The binder covers a patch of strands and adjoining loops on the carboxypeptidase regulatory-like domain-containing protein of a Myxococcales bacterium. This surface mixes aromatic rings and other nonpolar side chains with acidic groups. The binder is a 112-residue nanobody, and residues are numbered sequentially along each chain, not by an antibody scheme. All structures and binding effects here are computed, not measured.

Target sequence: MHQPLRVVRAWLIGCCVATTLAACTTPVTPILPPLTISTPDVNGDVSITGDADAEAIVFGYNEMRGTGVITTADAVGRYQLVLGADVGDDISVWQRIGTHDGPPRIVTVPGP

Starting binder: EVQLVESGGGLVQAGGSLRLSCVASGITLSGKPLAWYRQPPGNERDWVATILPRSTLYADSVKGRFTVSRDNAKNTLYLQMNSLEPEDTATYYCWDYKSDIWGQGTLVTVSS

Backbone model:
């Protein structure tokens, strides 16, 4: 099966892949680079900071609590998420560029 | 010893459907973050989908066509693949985020 015409238009951003010839590919949102996570503060909040694509939406989701926050990375790709978590909670963190989610990183809230 | 074993791959016509299984031993899959990746012939391994305790994320190229699920009683992760395209031809791997263990893969070939 070949891709439909609407997919070709959506792929204009992603066409021009490989060494010498353009190939139409689906846009790929990359995994976030390694991030920094704090221990919980006196209010029970952790801070996650790192780099994303400029102005990407960055998600942080506490898998143990079922709660999450979002932010927008700045013009140079910096972001900070602040969310409630306990030591040992797993937090999934990923970016969305446009409508395209990338693979999550999973980090465990560190202890003191 | 932790092992992940994929199965269900094979030859299928474009537009067809296939369900892959990933059976775990040595660990319990319930509540754990797990992923499907694929490696097209001669290419690098690409992210397909991630299932988290409370959420599921998909690569844009498979969104709407593939569904990941788990069966806790069978300790098995599934990938339901519908509307298959020749570009879906790859060896499919399951991956456990916490143990960093990969399965050996199952080959899916989609013919036009």

At the start, the binder's CDR2 loop lies across target Y61, E63, W94 and P104. CDR1 and CDR3 meet target I106, with CDR3 also reaching D90 and T108, while the framework rests against the target loop from H100 to P104. Each mutant is made from and compared with the baseline, the best design so far.

Binder L52 rests against target E63 and I106, while binder R54 touches target Y61, R65 and G66 and hydrogen-bonds to E63. If the binder carried L52E and R54N, would its predicted binding get stronger?

Prediction: No, it would weaken greatly, and no reliable bound arrangement emerges. A glutamate near target E63 may be repelled, and asparagine may lack arginine's reach, but the two effects cannot be separated.

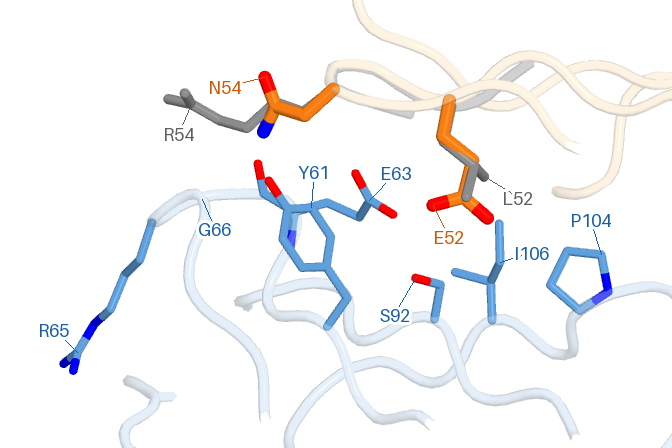
L52E and R54N laid onto the baseline pose, with old side chains gray, new ones orange, and target residues, including Y61, E63 and I106, blue. Here and below, any dashes link polar atoms that lie close in one sampled model; only those that persist from model to model count as bonds in the text.

Suppose L52S alone were introduced, replacing the leucine that touches target E63 and I106. What would happen to modelled binding?

Prediction: It would probably weaken sharply. Again the binder cannot be placed with confidence. Serine adds no charge, which suggests that losing leucine's nonpolar bulk is costly in itself.

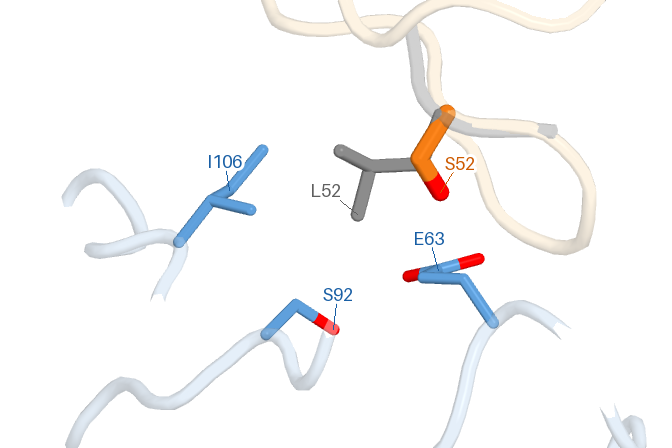
L52S laid onto the baseline pose, beside target E63, S92 and I106.

Binder S55, in CDR2, only grazes target Y61 and E63. Is predicted binding lost with S55F?

Prediction: No, there is a large gain. F55 lies against target Y61 and W94, probably covering aromatic surface that serine cannot reach. Binder L57 gains contact with target D101, and binder Y97 with target P104, although binder L52 leaves target I106 and binder R54 loses its hydrogen bonds to target E63. S55F joins the baseline.

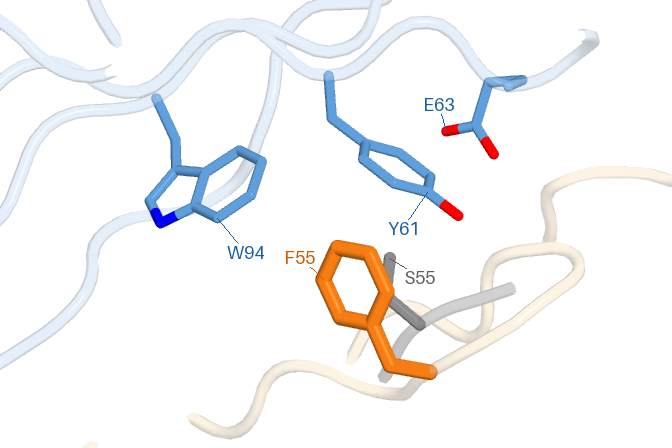
S55F with target Y61, E63 and W94.

Binder R54 now touches target Y61 and G66. Binder Y97, in CDR3, contacts target P104 and I106 and hydrogen-bonds to the P104 backbone. Would you expect R54L with Y97D to help the binder engage the target?

Prediction: No, the pair should hinder engagement. L54 keeps only target Y61, and D97 only target I106. New contacts from binder P33 and L52 apparently fail to compensate, though neither replacement can be blamed alone.

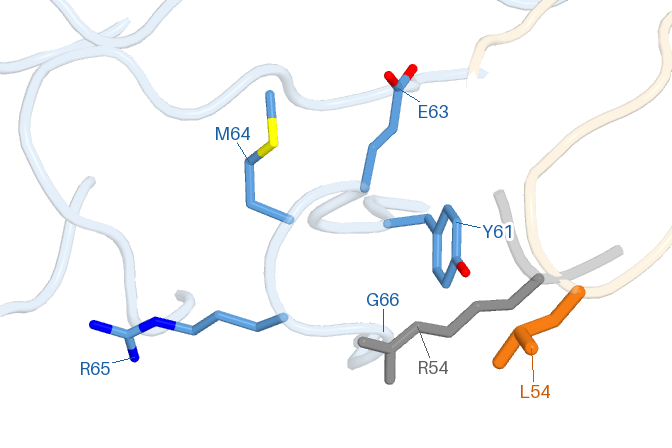
R54L with target Y61, E63 and G66.

Binder P33, in CDR1, sits against target I106, while binder D100, in CDR3, has no lasting target contact. Does the mutant with P33Q and D100E lose computed affinity?

Prediction: No, it gains affinity. Q33 still touches target I106 and adds a hydrogen bond to target D90, while binder R54 leaves target Y61. E100 finds no steady partner. The new bond is a plausible cause, but neither replacement is tested alone. Both are carried forward.

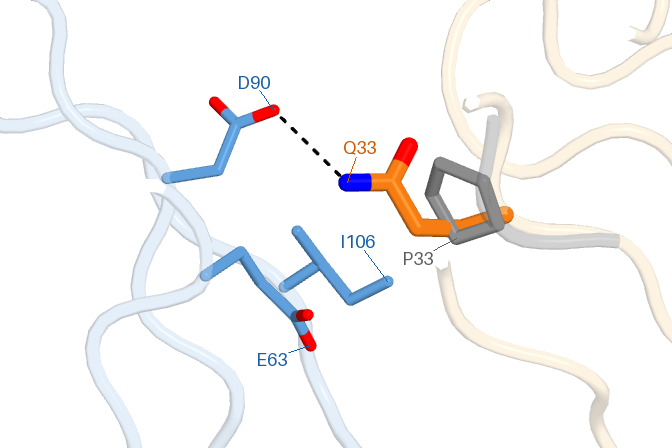
P33Q with target E63, D90 and I106.

Binder F55 lies against target Y61 and W94. Is F55T a neutral change for predicted binding?

Prediction: No, it is highly detrimental. T55 makes no persistent contact with the target. Like the original serine, threonine is probably too short and polar to cover the two rings.

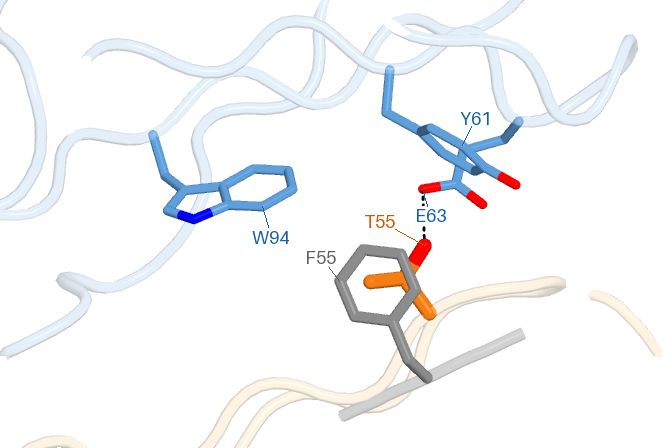
F55T with target Y61, E63 and W94.

Binder K98, in CDR3, forms a salt bridge with target D90 and a hydrogen bond to target T108. If the binder carried K98H, would modelled binding get stronger?

Prediction: No, it would become much weaker. H98 holds neither partner. Histidine is shorter than lysine and mostly uncharged at neutral pH, so it likely lacks both the reach and the charge for this site.

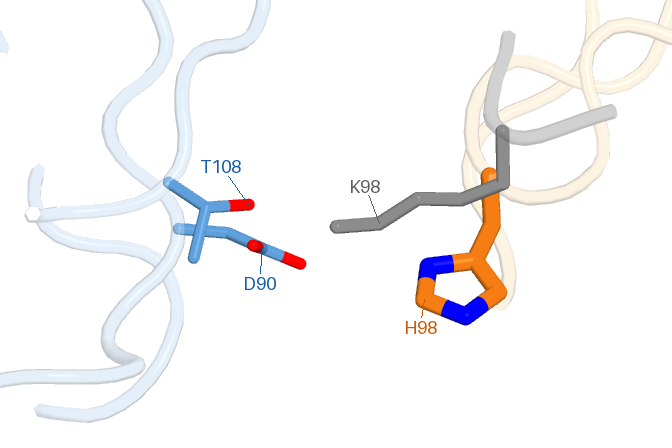
K98H with target D90 and T108.

Binder L52 and P53 both lean on target E63. Suppose L52S and P53Y were introduced together. What would happen to predicted binding?

Prediction: It would probably fall steeply. S52 hydrogen-bonds to target E63 and Y53 rests against it, but the framework loses contacts with target T29 and T99. Since L52S also fares badly alone, the missing leucine may be explanation enough, leaving tyrosine's effect unknown.

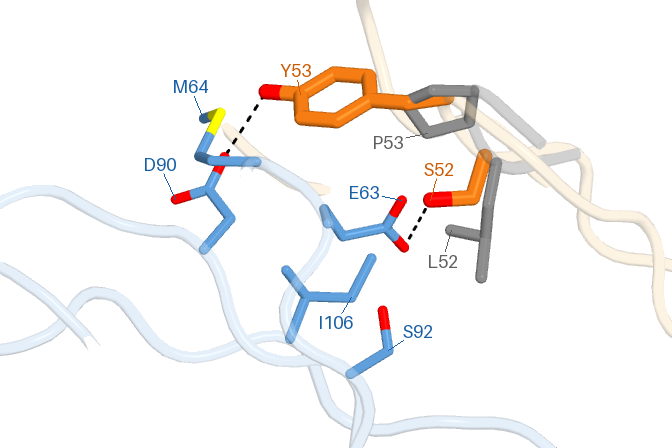
L52S and P53Y with target E63, M64 and S92.

Is computed binding lost with F55D, which replaces the binder ring touching target Y61 and W94?

Prediction: Yes, binding declines severely, and the complex has no dependable geometry. Aspartate offers little nonpolar surface, and drawing its charge out of water to meet these rings is likely to be costly.

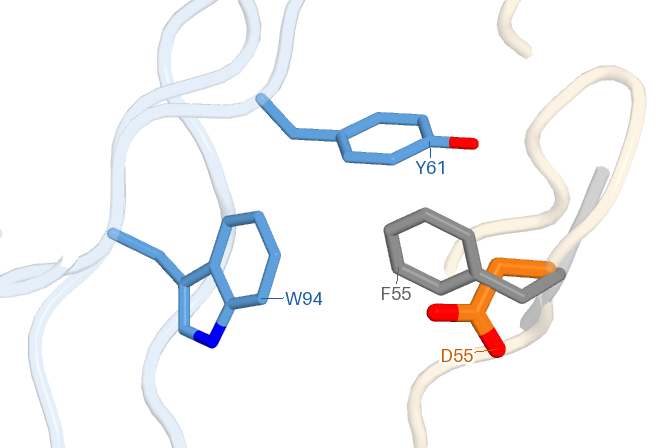
F55D laid onto the baseline pose, beside target Y61 and W94.

Binder P53, in CDR2, touches target E63. Would you expect P53L to help the binder engage the target?

Prediction: Yes, it should help. L53 keeps that contact and adds a hydrogen bond from its own backbone to target E63. Proline has no backbone NH to donate, so the gain may owe as much to freeing this group as to the leucine side chain. P53L enters the baseline.

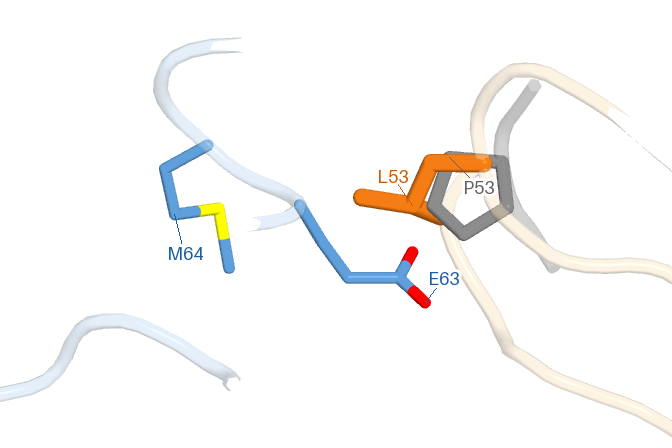
P53L with target E63 and M64.

Binder K32, in CDR1, has no steady target contact, and binder T50, in CDR2, meets target P104. Does the mutant with K32V and T50V lose predicted affinity?

Prediction: Yes, affinity is lost. V32 also lacks a partner, and V50 still meets target P104. In the framework, however, binder W47 leaves target P104 and binder K63 loses a salt bridge with target D101, so the cost may be indirect.

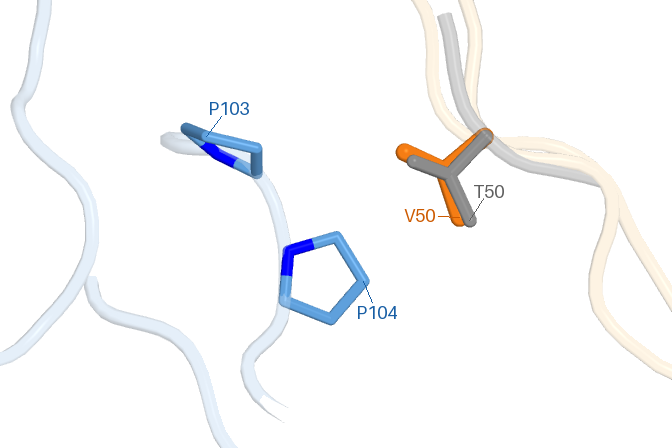
T50V with target P103 and P104.

Binder L52 now contacts target E63 and S92, and binder F55 covers target Y61 and W94. Is L52V with F55V neutral as far as modelled binding goes?

Prediction: No, it is very harmful. V52 retains only target E63, while V55 still touches both rings. Binder W47 leaves target P104, and binder K98 loses its bond to target T108. The smaller side chains probably fill the interface less well, though their separate shares are unknown.

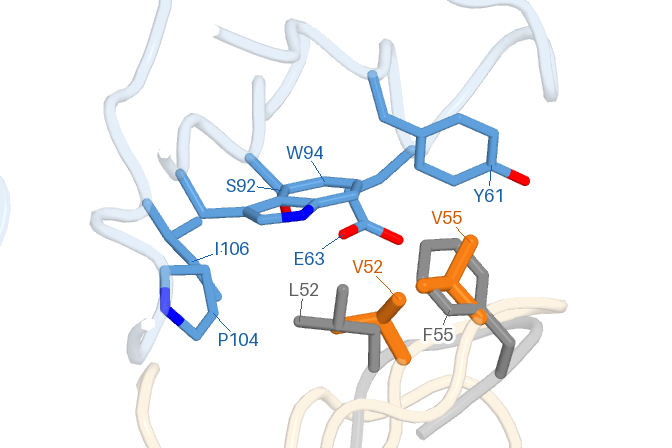
L52V and F55V with target Y61, E63, S92 and W94.

Binder L52 touches target E63 and S92, and binder L53 both touches and hydrogen-bonds to that glutamate. If the binder carried L52F and L53A, would predicted binding get stronger?

Prediction: No, it would weaken greatly. F52 meets target Y61, S92 and W94, and A53 meets target Y61, so both leave E63. Hydrogen bonds from binder Q33 to target D90 and from binder R54 to the target M64 backbone also disappear. Together the replacements may shift how CDR2 sits.

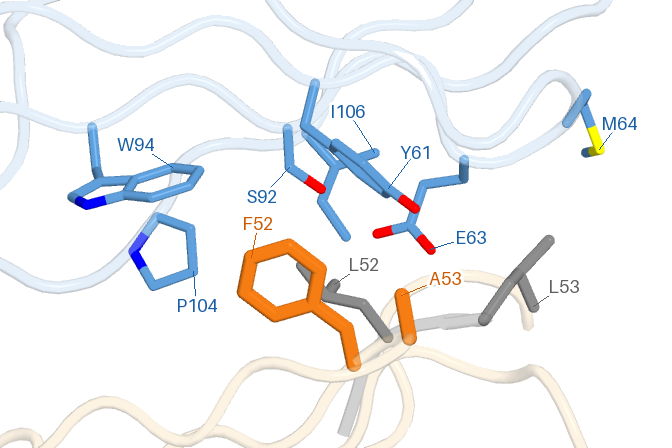
L52F and L53A with target Y61, E63, S92 and W94.

Suppose T50V alone were introduced, where the binder's threonine meets target P104. What would happen to computed binding?

Prediction: It would probably weaken. V50 keeps the contact, but binder W47 again leaves target P104, and the salt bridge from binder K63 to target D101 again breaks. The earlier decline therefore need not involve K32V.

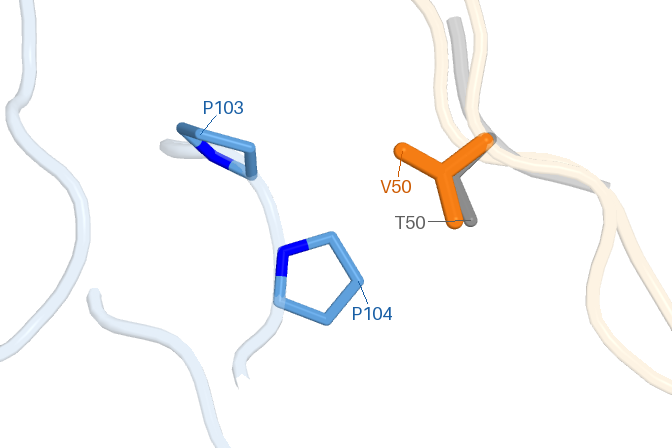
T50V beside target P103 and P104.

Binder W95, in CDR3, makes no lasting contact with the target. Is predicted binding lost with W95I?

Prediction: Yes, binding declines. I95 has no steady contact either, yet binder W47, K63 and K98 lose their links to target P104, D101 and T108, respectively. Position 95 may help to support residues that do touch the target.

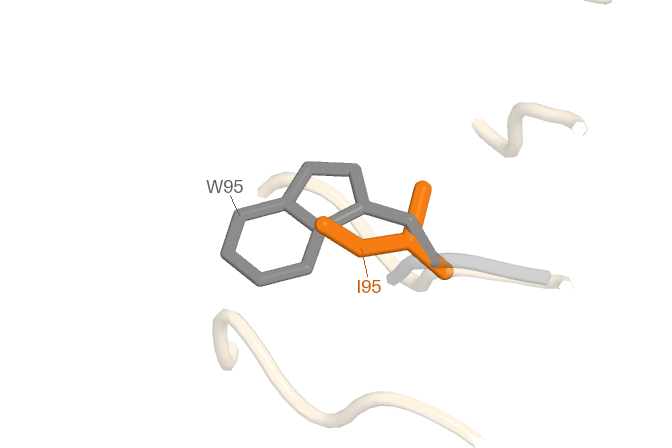
W95I, with no target residue close enough to be drawn.

Binder L57, in CDR2, nestles against target W94 and P104. Would you expect L57E to help the binder engage the target?

Prediction: No, it should hinder engagement badly, and no trustworthy bound structure results. A carboxylate probably suits these largely nonpolar rings much less well than leucine does.

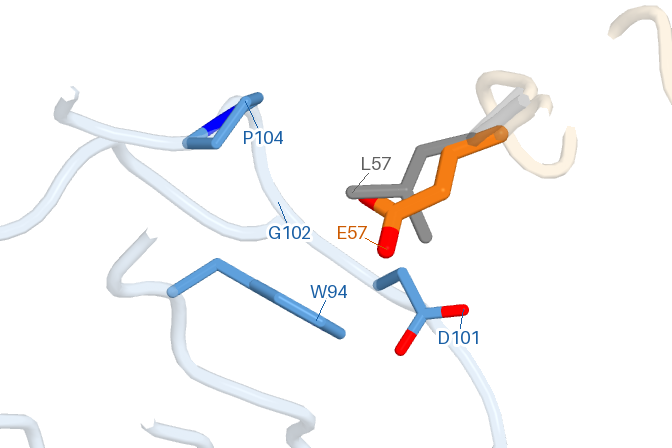
L57E laid onto the baseline pose, beside target W94, D101 and P104.

Binder L57 contacts target W94 and P104, and binder Y97 rests on target I106. Does the mutant with L57F and Y97W lose modelled affinity?

Prediction: Yes, a great deal is lost. The binder's placement becomes uncertain, so no new contacts can be assigned. Both replacements add bulk, and either or both might crowd the interface.

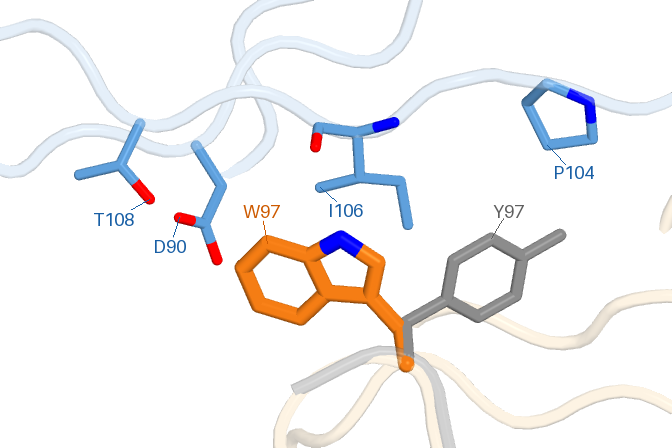
Y97W laid onto the baseline pose, beside target D90, P104, I106 and T108.

Binder L52 meets target E63 and S92, while binder L57 meets target W94 and P104. Is L52F with L57F neutral for predicted binding?

Prediction: No, it is strongly detrimental, with no convincing bound arrangement. Rigid rings may fit poorly where the leucines sit. Each replacement also appears in another much weaker predicted binder, but neither is tested alone.

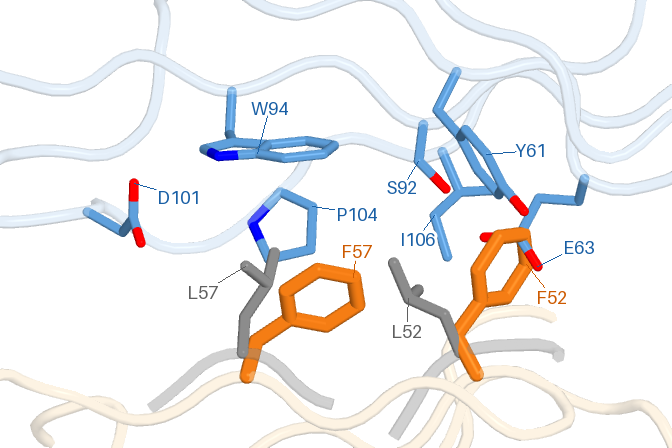
L52F and L57F laid onto the baseline pose, beside target E63, S92, W94 and P104.

Binder T50 touches target P104, and binder W95 has no steady target partner. If the binder carried both T50V and W95I, would computed binding get stronger?

Prediction: Yes, it would get stronger, although each replacement alone is predicted to weaken it. V50 stays on target P104, and I95 still lacks a partner. Binder Q33 gains a hydrogen bond to target E63, and binder K98 settles against target D90 and I106. Binder W47 leaves target P104 as before, but the salt bridge from binder K63 to target D101 survives. The pair may repack the nanobody in a way that neither achieves separately, though the contacts do not show how. Both are kept.

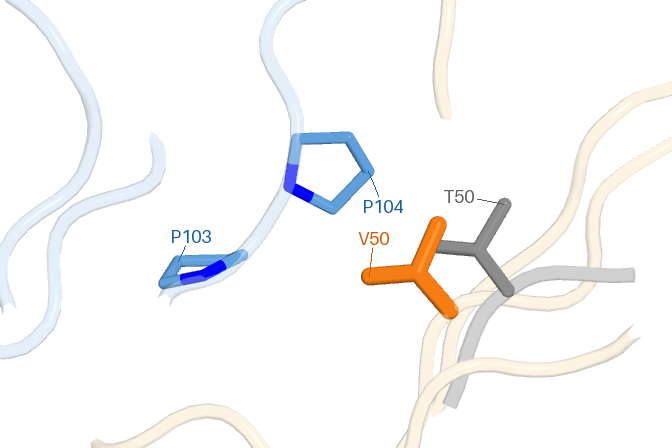
T50V next to target P103 and P104.

The best design overall carries P33Q, T50V, P53L, S55F, W95I and D100E. It is predicted to bind far better than the starting nanobody, and its interface is modelled with confidence.

Final binder: EVQLVESGGGLVQAGGSLRLSCVASGITLSGKQLAWYRQPPGNERDWVAVILLRFTLYADSVKGRFTVSRDNAKNTLYLQMNSLEPEDTATYYCIDYKSEIWGQGTLVTVSS

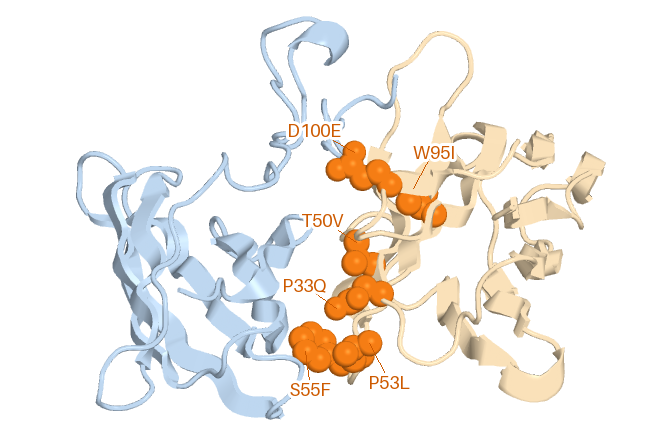
The whole final complex, with the target pale blue, the binder pale orange, and side chains that differ from the start as orange spheres.

Against this target, the predictions favor a closely fitted, largely nonpolar CDR2. The clearest preferences are phenylalanine at binder position 55, over target Y61 and W94, leucine at 52, against target E63 and S92, and leucine at 57, against target W94 and P104. At binder position 53, leucine is preferred to proline, perhaps because its backbone can bond to target E63.

Around this core, the predictions favor lysine at binder position 98, paired with target D90 and T108. With less direct evidence, they also support binder Q33 bonding to target E63 and D90, binder R54 along the target E63 and M64 backbone, and binder Y97 over target P104 and I106. Binder V50 and I95 are favored only as a pair.

The predictions argue against small polar side chains at binder positions 52 and 55, acidic ones at 55 and 57, and histidine at 98. Phenylalanine at 52 or 57 and valine at 52 and 55 also look best avoided, though that evidence comes only from paired replacements.